The surface covered by the binder is a shallow, mostly nonpolar patch with a polar rim. It belongs to the bacterial molybdopterin synthase sulfur carrier subunit, a small protein that supplies sulfur for building the molybdenum cofactor. All structures and effects described here were computed from modelled interfaces, and none was measured by experiment.

Target sequence: MAKIWIPALLQDLTEGHQHLDVPGETVRDVIMLLEEKYPGIAHRLIEDGKIRPGMSVVVDNTVSPLGLRHKLTESSEVHFLPALSGG

The binder was a minibinder of 69 residues.

Starting design: PLSNRQLSEIIDILIYIKVALNSMANYAKLQGDTKGYKETEAIIKIHEIIFEKTYEKVEELKELNKKLQ

Computed backbone of the complex, before any changes:
């Protein structure tokens, strides 16, 4: 399971959880599994089949150029980070 | 007193710093700057301690906020 860090802005959608373990094979899979448990979160992260403008996906401390397609392992840490300058 | 949202925003800031430090270390490595890489890794280790201590305090304060509500 990857460790998924939820930014402060979205924590009201995850019942206040700051991080969660999610069994996804890609960033997209993780977001879809989060949506099943916490309705509304996929809309805040995805727009037009891509990570929303103004949101960054960070995997293992590096901004992911693959975004939704980034493959994950059981040791992966994923952060969804809002852009400070609006992206 | 800070809200739980504001306390979580502090952790967001520390995560941004962690990502920036990792980017600096990666840049030094790509440039073959061994001294720069070692210095940045030392800063990353310090930041890890700061993150851990801050995270523990933030969680303590969030729990106190729940008890006050």
């Amino acid at each position: 399971m990857a460790k998924i860090w939820i930014p402060a802005l979205l924590q009201d959608l995850t019942e206040g959880h700051q991080h969660l373990d999610v069994p996804g094979e890609t960033v997209r899979d993780v977001i879809m599994l989060l949506e099943e448990k916490y309705p509304g979160i996929a809309h805040r992260l995805i727009e037009d089949g891509k990570i929303r403008p103004g949101m960054s996906v960070v995997v293992d401390n590096t901004v992911s150029p693959l975004g939704l397609r980034h493959k994950l392992t059981e040791s992966s840490e994923v952060h969804f980070l809002p852009a400070l300058s609006g992206g | 007193p800070l809200s739980n949202r504001q306390l979580s925003e502090i952790i967001d800031i520390l995560i941004y710093i962690k990502v920036a430090l990792n980017s600096m270390a990666n840049y030094a490595k790509l440039q073959g700057d061994t001294k720069g890489y070692k210095e940045t890794e030392a800063i990353i280790k310090i930041h890890e301690i700061i993150f851990e201590k801050t995270y523990e305090k933030v969680e303590e304060l969030k729990e106190l906020n729940k008890k006050l509500q």

At the centre of the patch lay the target's Trp5, Pro7, Ala8, Leu81 and Leu84, with His79 and Val58 beside them. Gln11, Gln18, His19 and Asn61 supplied polar groups around this centre. Two binder helices covered the patch in the starting model. Helix 1 made most of the contacts, running from Arg5 near the target's Leu9 to Asn22 near its Asn61. Helix 2 contributed Phe51 and Tyr55, both set against the target's Trp5. The starting design served as the first reference.

## Trial 1: Y16I + N22V + V58T

Two of these mutations fell in helix 1. Tyr16 lay against the target's Leu81 and Leu84 and hydrogen-bonded to the backbone of Pro82, while Asn22 rested on Asn61. The third, in helix 2, replaced Val58, which had no lasting contact with the target. Together the mutations were predicted to boost binding, and the triple mutant became the reference. Ile16 kept both leucines but gave up the hydrogen bond, and Val22 stayed on Asn61. Thr58 still touched nothing steadily. Nearby, the binder's Val19 gained contact with Asn61 as Lys18 lost its hydrogen bond there. A nonpolar isoleucine probably suits the two leucines, although the trial does not separate the three effects.

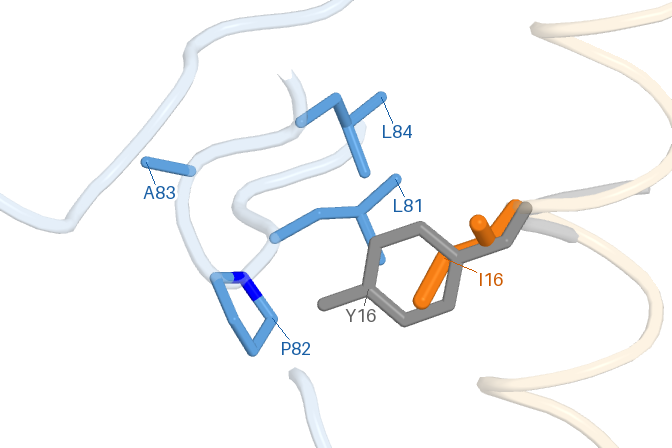
Y16I in helix 1 beside the target's Leu81, Pro82, Ala83 and Leu84, with the old side chain in gray, the new one in orange and the target's residues in blue. These views use one predicted model apiece and draw its polar contacts as dashes; the text goes by what most predictions agree on, which may be fewer bonds.

## Trial 2: R5I + D12L + V22Y

All three mutations were in helix 1. Arg5 made only marginal contact with the target's Ala8 and Leu9. Asp12 sat against Pro7 and hydrogen-bonded to the backbone of Ala8, and Val22 rested on Asn61. The combination was predicted to diminish binding strongly, so the reference stayed in place. The model gave no reliable placement for the variant, and no new contacts can be described. One likely contribution is that leucine, being nonpolar, cannot replace the hydrogen bond made by Asp12, but the other two mutations may have mattered as much.

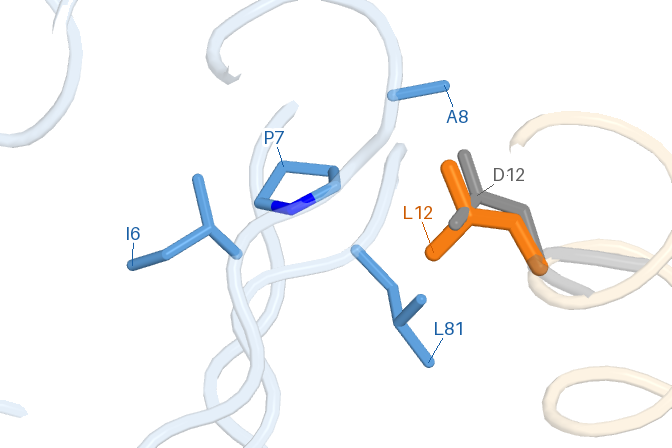
D12L laid onto the earlier design's pose, near the target's Ile6, Pro7, Ala8 and Leu81.

## Trial 3: I11P + D12S + V22I + F51T

Ile11 grazed the target's Trp5 and Gln18. Asp12 held Pro7 and the backbone of Ala8, Val22 lay on Asn61, and Phe51 in helix 2 covered Trp5. Binding was predicted to diminish strongly, and the mutations were not kept. Pro11 did settle on Trp5, and Ile22 remained on Asn61. Ser12, however, made only slight contact with Pro7 and Leu81 and no hydrogen bond, while Thr51 had no lasting contact at all. Elsewhere, the binder's Arg5 formed a salt bridge with the target's Asp12, and the binder's Tyr55 lost its hydrogen bond to His19. Replacing an aromatic ring with a small polar side chain opposite Trp5 may explain part of the loss, though four changes were made at once.

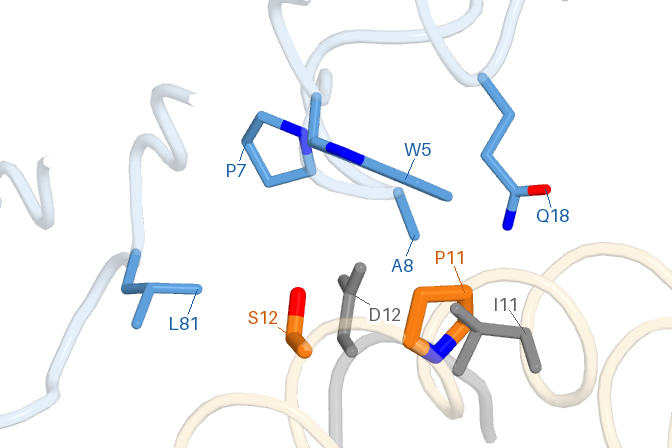
I11P and D12S in helix 1, shown with the target's Trp5, Pro7, Ala8, Gln18 and Leu81.

## Trial 4: I16V

This mutation returned to position 16, where Ile16 touched the target's Leu81 and Leu84. It was predicted to leave binding essentially unchanged, and the reference kept its isoleucine. Val16 held on to Leu84 but no longer made steady contact with Leu81. Valine is slightly smaller than isoleucine and equally nonpolar, which may be why the exchange cost so little.

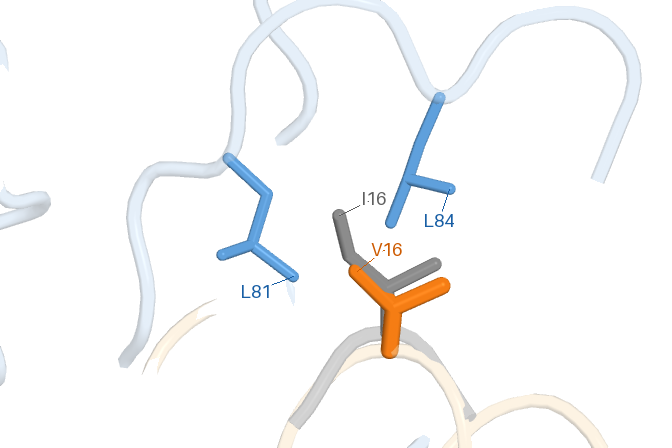
I16V in helix 1 beside the target's Leu81 and Leu84.

## Trial 5: N26K

Asn26, towards the end of helix 1, had only a fleeting contact with the target's Thr62. Changing it to lysine was predicted to have almost no effect on binding, and the mutation was not carried forward. Lys26 did form a hydrogen bond to Thr62. Apparently this one polar contact, made by a longer side chain, was not enough to shift the prediction.

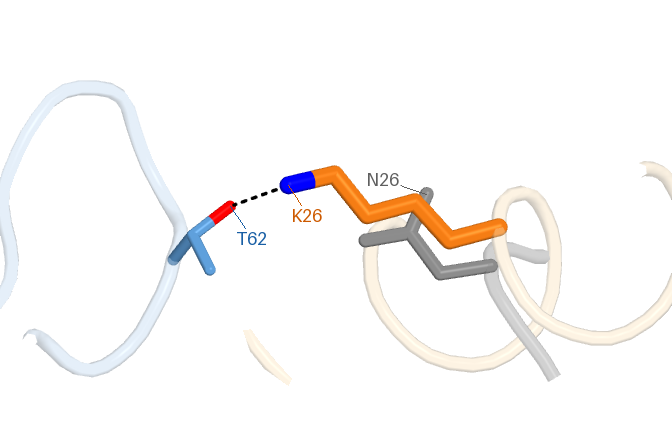
N26K in helix 1 near the target's Thr62.

## Trial 6: K18R + N26K + G36T + H47N

Lys18 lay on the target's Asn61 and Asn26 brushed Thr62, both from helix 1. In helix 2, Gly36 and His47 had no steady contact with the target. The set was predicted to boost binding, and all four mutations entered the reference. Arg18 stayed on Asn61 and Lys26 hydrogen-bonded to Thr62, while Thr36 and Asn47 remained without target contacts. Among unchanged binder residues, Asp12 gained contact with Leu81, Tyr55 reached Gln18, and Thr58 hydrogen-bonded to Gln18. In exchange, Val22 came away from Asn61 and Lys62 lost a hydrogen bond to Gln18. N26K alone had made almost no difference, so the gain probably needed at least one of the other mutations; the contacts do not show which.

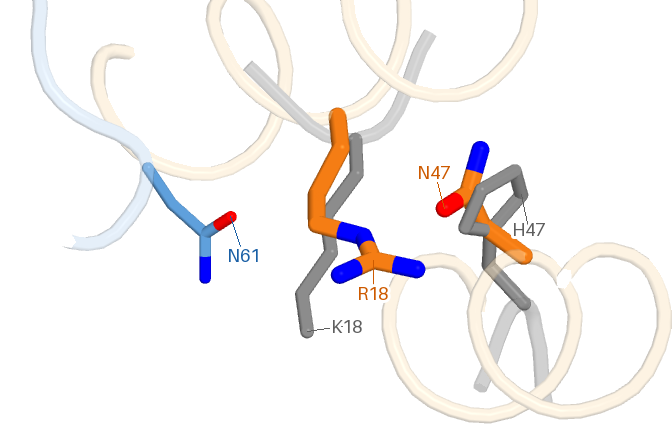
K18R and H47N, shown with the target's Asn61.

## Trial 7: N4D

Asn4 sat near the start of helix 1, out of steady contact with the target. Its mutation to aspartate was predicted to boost binding, and Asp4 was carried forward. The new residue touched nothing on the target either. The differences appeared in helix 2, where the binder's Lys62 gained a hydrogen bond to Gln11 and contact with Gln18, while Thr58 lost its hydrogen bond to Gln18. The mutation adds a negative charge, but the contacts do not explain how this would have helped from such a position.

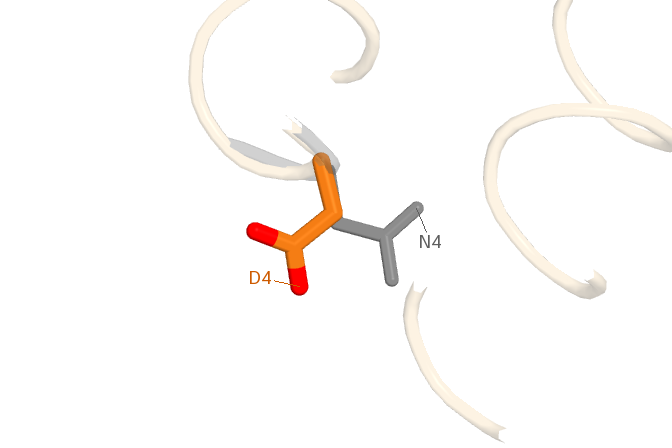
N4D near the start of helix 1, with no target residue close enough to be drawn.

## Trial 8: F51W

Phe51, in helix 2, lay against the target's Trp5. Enlarging it to tryptophan was predicted to diminish binding, and phenylalanine was retained. Trp51 still covered Trp5, and the binder's Thr58 exchanged its contact with Gln18 for a hydrogen bond to the same residue. As the main contact survived, the likeliest reason is size: the bulkier ring system may have fitted less well.

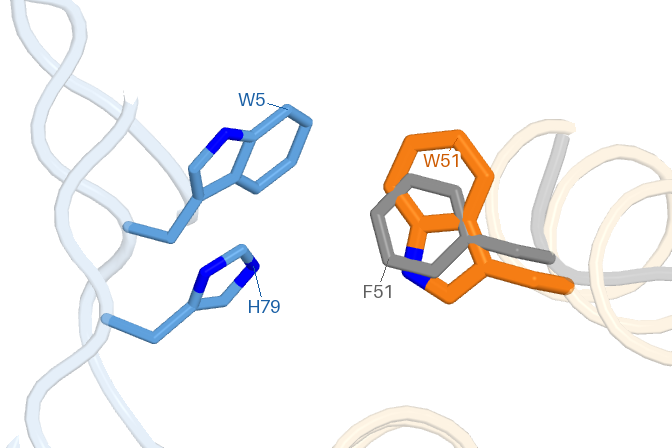
F51W in helix 2 beside the target's Trp5 and His79.

## Trial 9: F51Y

The same phenylalanine, still resting on the target's Trp5, was next changed to tyrosine. The prediction was that binding would diminish strongly, and the reference did not change. Tyr51 hydrogen-bonded to His79 but lost its steady contact with Trp5. The binder's Tyr55 also lost both its contact with His19 and its hydrogen bond there, while Thr58 again exchanged contact with Gln18 for a hydrogen bond. The added hydroxyl makes the ring more polar, which probably suited the face of Trp5 poorly.

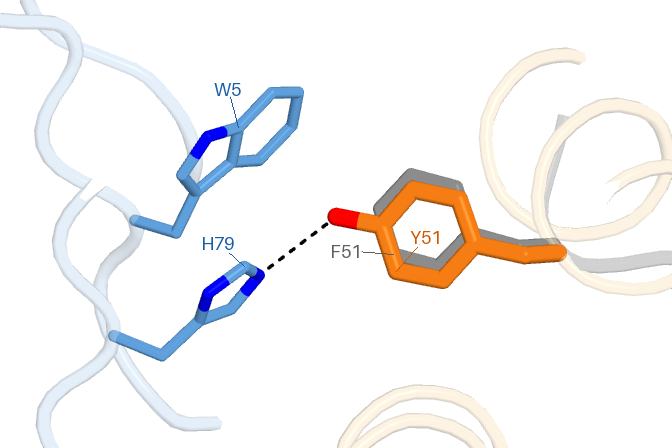
F51Y in helix 2 beside the target's Trp5 and His79.

## Trial 10: S8Y + V22A + K26Q + K62L

Ser8 touched the target's Ala8 and hydrogen-bonded to Gln11. Val22 made slight contact with Asn61 and Thr62, and Lys26 hydrogen-bonded to Thr62. In helix 2, Lys62 hydrogen-bonded to Gln11 and to the backbone of Gly16, and lay along Gly16 and Gln18. Changing all four was predicted to diminish binding strongly, and none was kept. No dependable pose emerged, so the new contacts are unknown. Tyrosine is much larger than serine, and crowding near Ala8 is one possible cause among several.

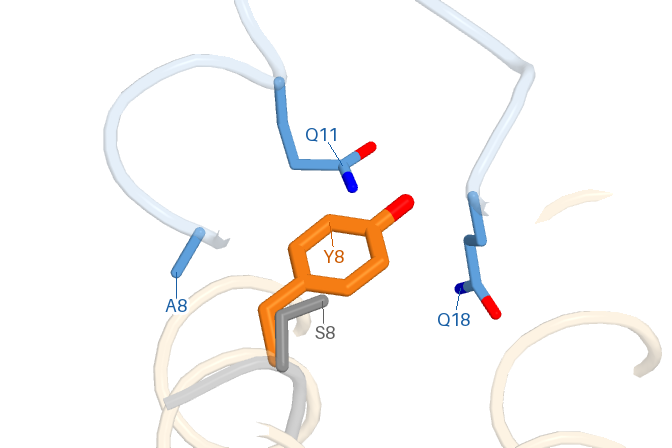
S8Y in helix 1, shown with the target's Ala8, Gln11 and Gln18.

## Trial 11: E9R + K26T + E59T

Glu9 only skimmed the target's Ala8. Lys26 hydrogen-bonded to Thr62, and Glu59 in helix 2 both touched Gln18 and hydrogen-bonded to it. The three mutations were predicted to diminish binding, and the reference was left as it was. Arg9 made the same slight contact as before, Thr26 had no lasting contact, and Thr59 barely reached Gln18. Threonine is shorter than either lysine or glutamate, which may account for the two lost hydrogen bonds, although the trial cannot apportion the effect.

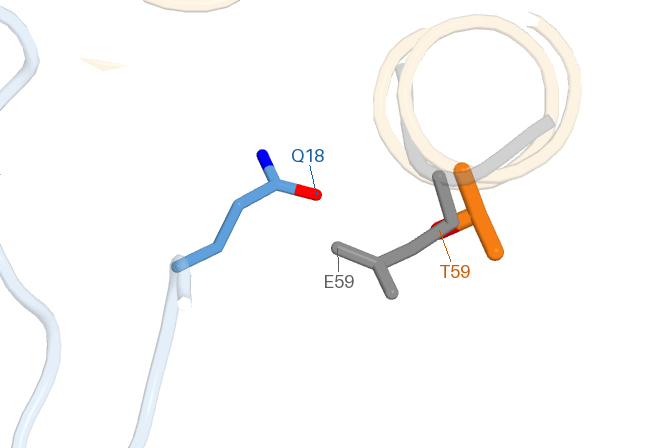
E59T in helix 2 near the target's Gln18.

## Trial 12: D12S + Y55L + K62E

Asp12 lay against the target's Pro7 and Leu81 and hydrogen-bonded to the backbone of Ala8. Tyr55 touched Trp5, Gln18 and His19, with a side-chain hydrogen bond to His19 and a backbone one to Gln18. Lys62 held Gln11, Gly16 and Gln18. Together the mutations were predicted to diminish binding strongly, and they were discarded. The modelled pose was too uncertain to yield contacts. Leucine has neither the aromatic ring nor the hydroxyl of tyrosine, a plausible part of the loss, but the other two positions were altered as well.

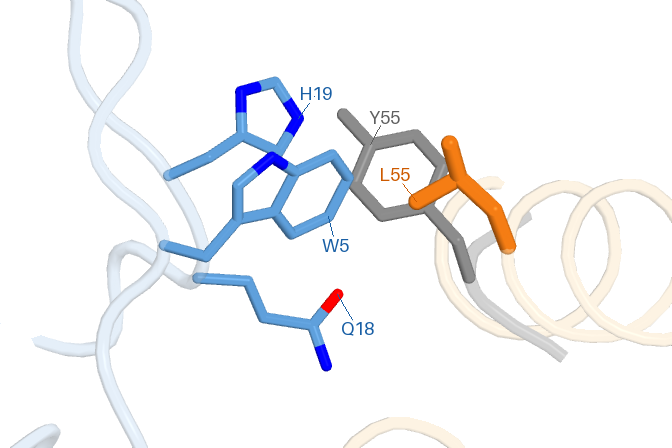
Y55L in helix 2, shown with the target's Trp5, Gln18 and His19.

## Trial 13: R5A + R18L + V22L + F51W

In helix 1, Arg5 rested on the target's Ala8, Arg18 on Asn61, and Val22 lightly on Asn61 and Thr62. Phe51 covered Trp5 from helix 2. This combination was predicted to diminish binding strongly, leaving the reference unchanged. Again no trustworthy pose was obtained. F51W alone had been predicted to do less damage, so the helix 1 mutations probably added to it. Two of them removed long, charged side chains, but their separate effects remain unknown.

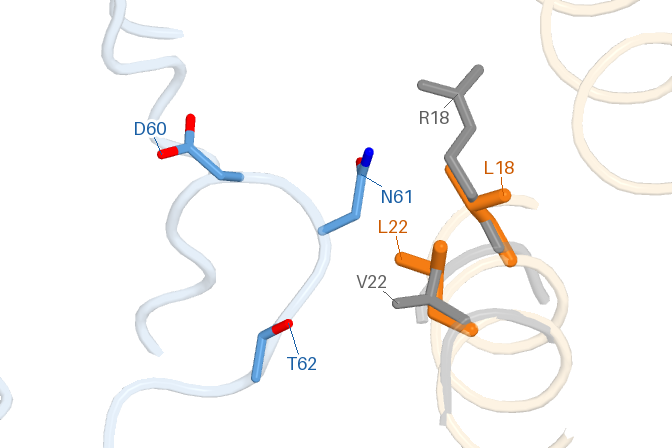
R18L and V22L laid onto the earlier design's pose, near the target's Asp60, Asn61 and Thr62.

## Trial 14: I15F

Ile15, in the middle of helix 1, contacted the target's His79 and Leu81. Its replacement by phenylalanine was predicted to diminish binding, and isoleucine was kept. Phe15 retained both contacts and added Val58 and Asn61, and the neighbouring Ile16 gained Leu81. Against this, the binder's Asp12 lost Leu81, and Arg18 and Val19 both lost Asn61. The larger ring probably made its own contacts at the expense of its neighbours.

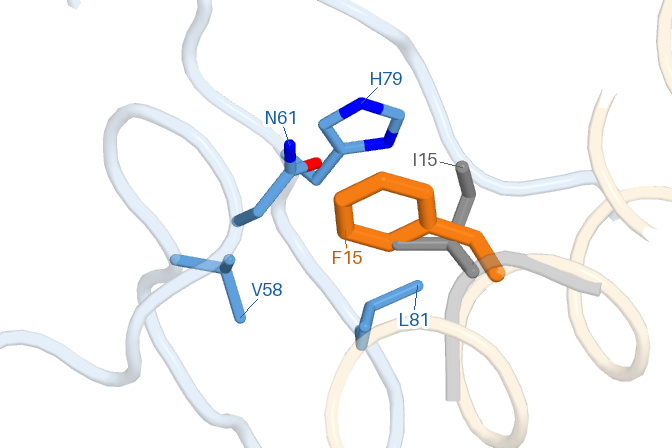
I15F in helix 1, shown with the target's Val58, Asn61, His79 and Leu81.

## Trial 15: R18Q + F51I + Y55T + T58S

Arg18 lay on the target's Asn61 and Phe51 on Trp5. Tyr55 spanned Trp5, Gln18 and His19 with its two hydrogen bonds, and Thr58 touched Gln18. The four mutations were predicted to diminish binding, and none was adopted. The binder's new Gln18 stayed on Asn61, but Ile51 had no steady contact. Thr55 kept only Trp5, and Ser58 scarcely met the target's Gln18. The loss of two aromatic rings near Trp5 is a reasonable, though unisolated, explanation.

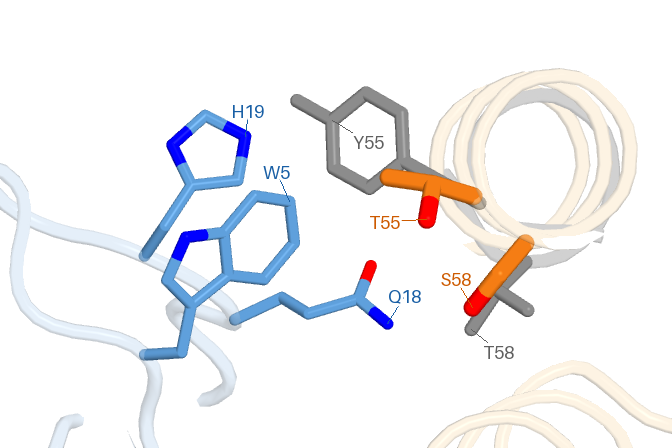
Y55T and T58S in helix 2, shown with the target's Trp5, Gln18 and His19.

## Trial 16: S8P

Ser8, early in helix 1, touched the target's Ala8 and hydrogen-bonded to Gln11. Proline at this position was predicted to diminish binding strongly, and serine remained in the reference. Pro8 still rested on Ala8, but the hydrogen bond to Gln11 was gone, as was the one from the binder's Lys62 to the same glutamine. Proline's nonpolar side chain cannot replace the serine hydroxyl, which probably explains part of the effect.

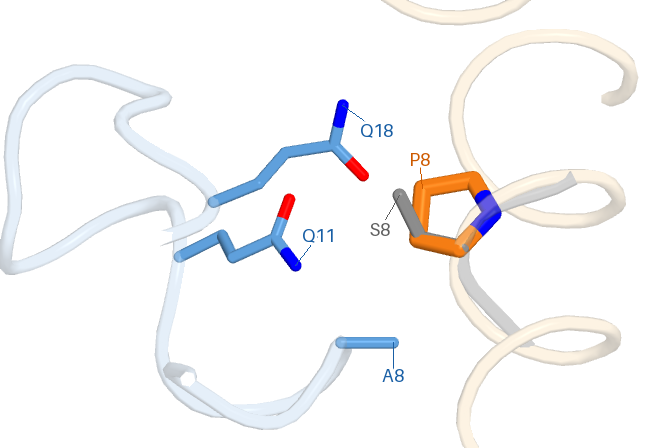
S8P in helix 1, shown with the target's Ala8, Gln11 and Gln18.

## Trial 17: I15V

Position 15 was tested again, with Ile15 still against the target's His79 and Leu81. Valine was predicted to leave binding about the same, and it was not carried forward. Val15 kept both contacts. The two side chains are similar in size and equally nonpolar, which fits the small effect.

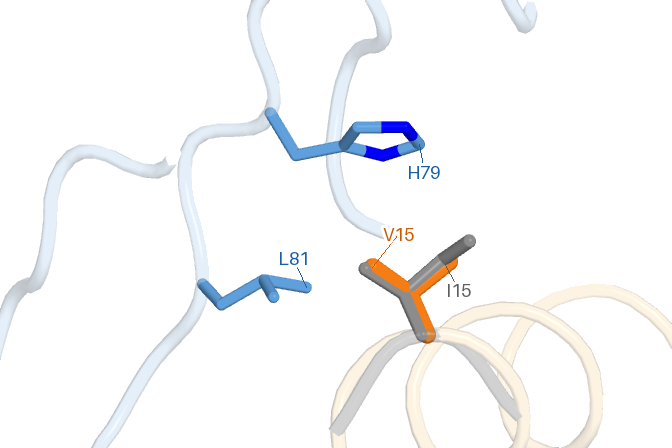
I15V in helix 1 beside the target's His79 and Leu81.

## Trial 18: I11S

Ile11 made only slight contact with the target's Gln18. Its mutation to serine was predicted to boost binding, and Ser11 entered the reference. The new side chain had no steady contact with the target. A nonpolar residue with so little to cover it may simply have been less suitable there than a small polar one, but the contacts do not establish this.

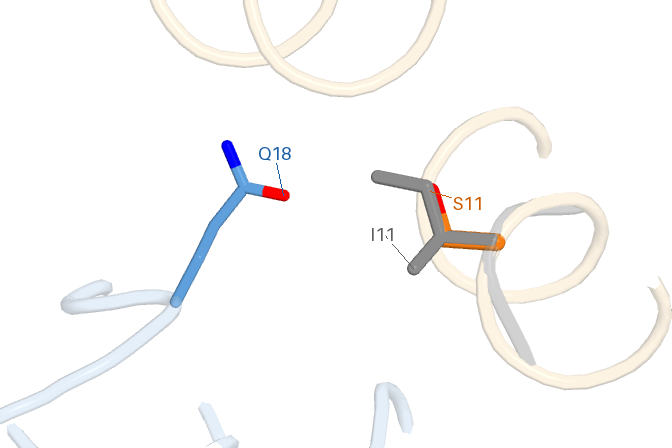
I11S in helix 1 near the target's Gln18.

## The resulting design

The reference after trial 18 was the best design overall, with predicted binding far stronger than that of the start. It carried N4D, I11S, Y16I, K18R, N22V, N26K, G36T, H47N and V58T.

Final design: PLSDRQLSEISDILIIIRVALVSMAKYAKLQGDTKTYKETEAIIKINEIIFEKTYEKTEELKELNKKLQ

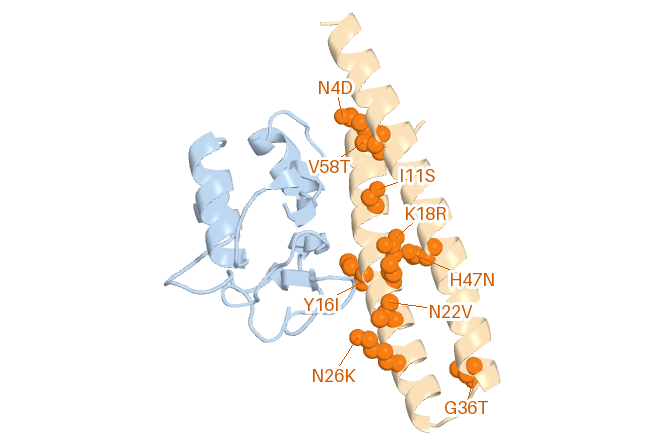
The whole final complex, with the target in pale blue, the binder in pale orange and the side chains that differ from the start as orange spheres.

## What this target wants from a binder

The predictions favored a binder that covered the target's nonpolar centre with side chains of the right size and held its polar rim with hydrogen bonds. Opposite Trp5, position 51 favored phenylalanine: tryptophan and tyrosine each lowered the prediction on their own, and threonine and isoleucine appeared only in weaker combinations. Position 15, facing His79 and Leu81, accepted isoleucine or valine but not the larger phenylalanine. Position 16, near Leu84, likewise tolerated either isoleucine or valine.

Among the polar positions, Ser8 had the clearest support, since proline alone was strongly unfavorable. Asp12, which bonded to the backbone of Ala8, also appeared worth keeping, as did Tyr55 against Trp5, Gln18 and His19, and Lys62 near Gln11 and Gly16. Replacements at these three positions were tested only in combinations, so their individual importance is less certain. The same caution applies to Glu59 at Gln18. Arginine at position 18 suited Asn61 within a favorable set, while Lys26 added a hydrogen bond to Thr62 with little predicted benefit by itself.

The predictions therefore advise against enlarging side chains that already fit, adding polarity opposite Trp5, or giving up hydrogen bonds at the rim. They also suggest testing positions with little or no target contact, since N4D and I11S were each predicted to help for reasons the contacts do not reveal.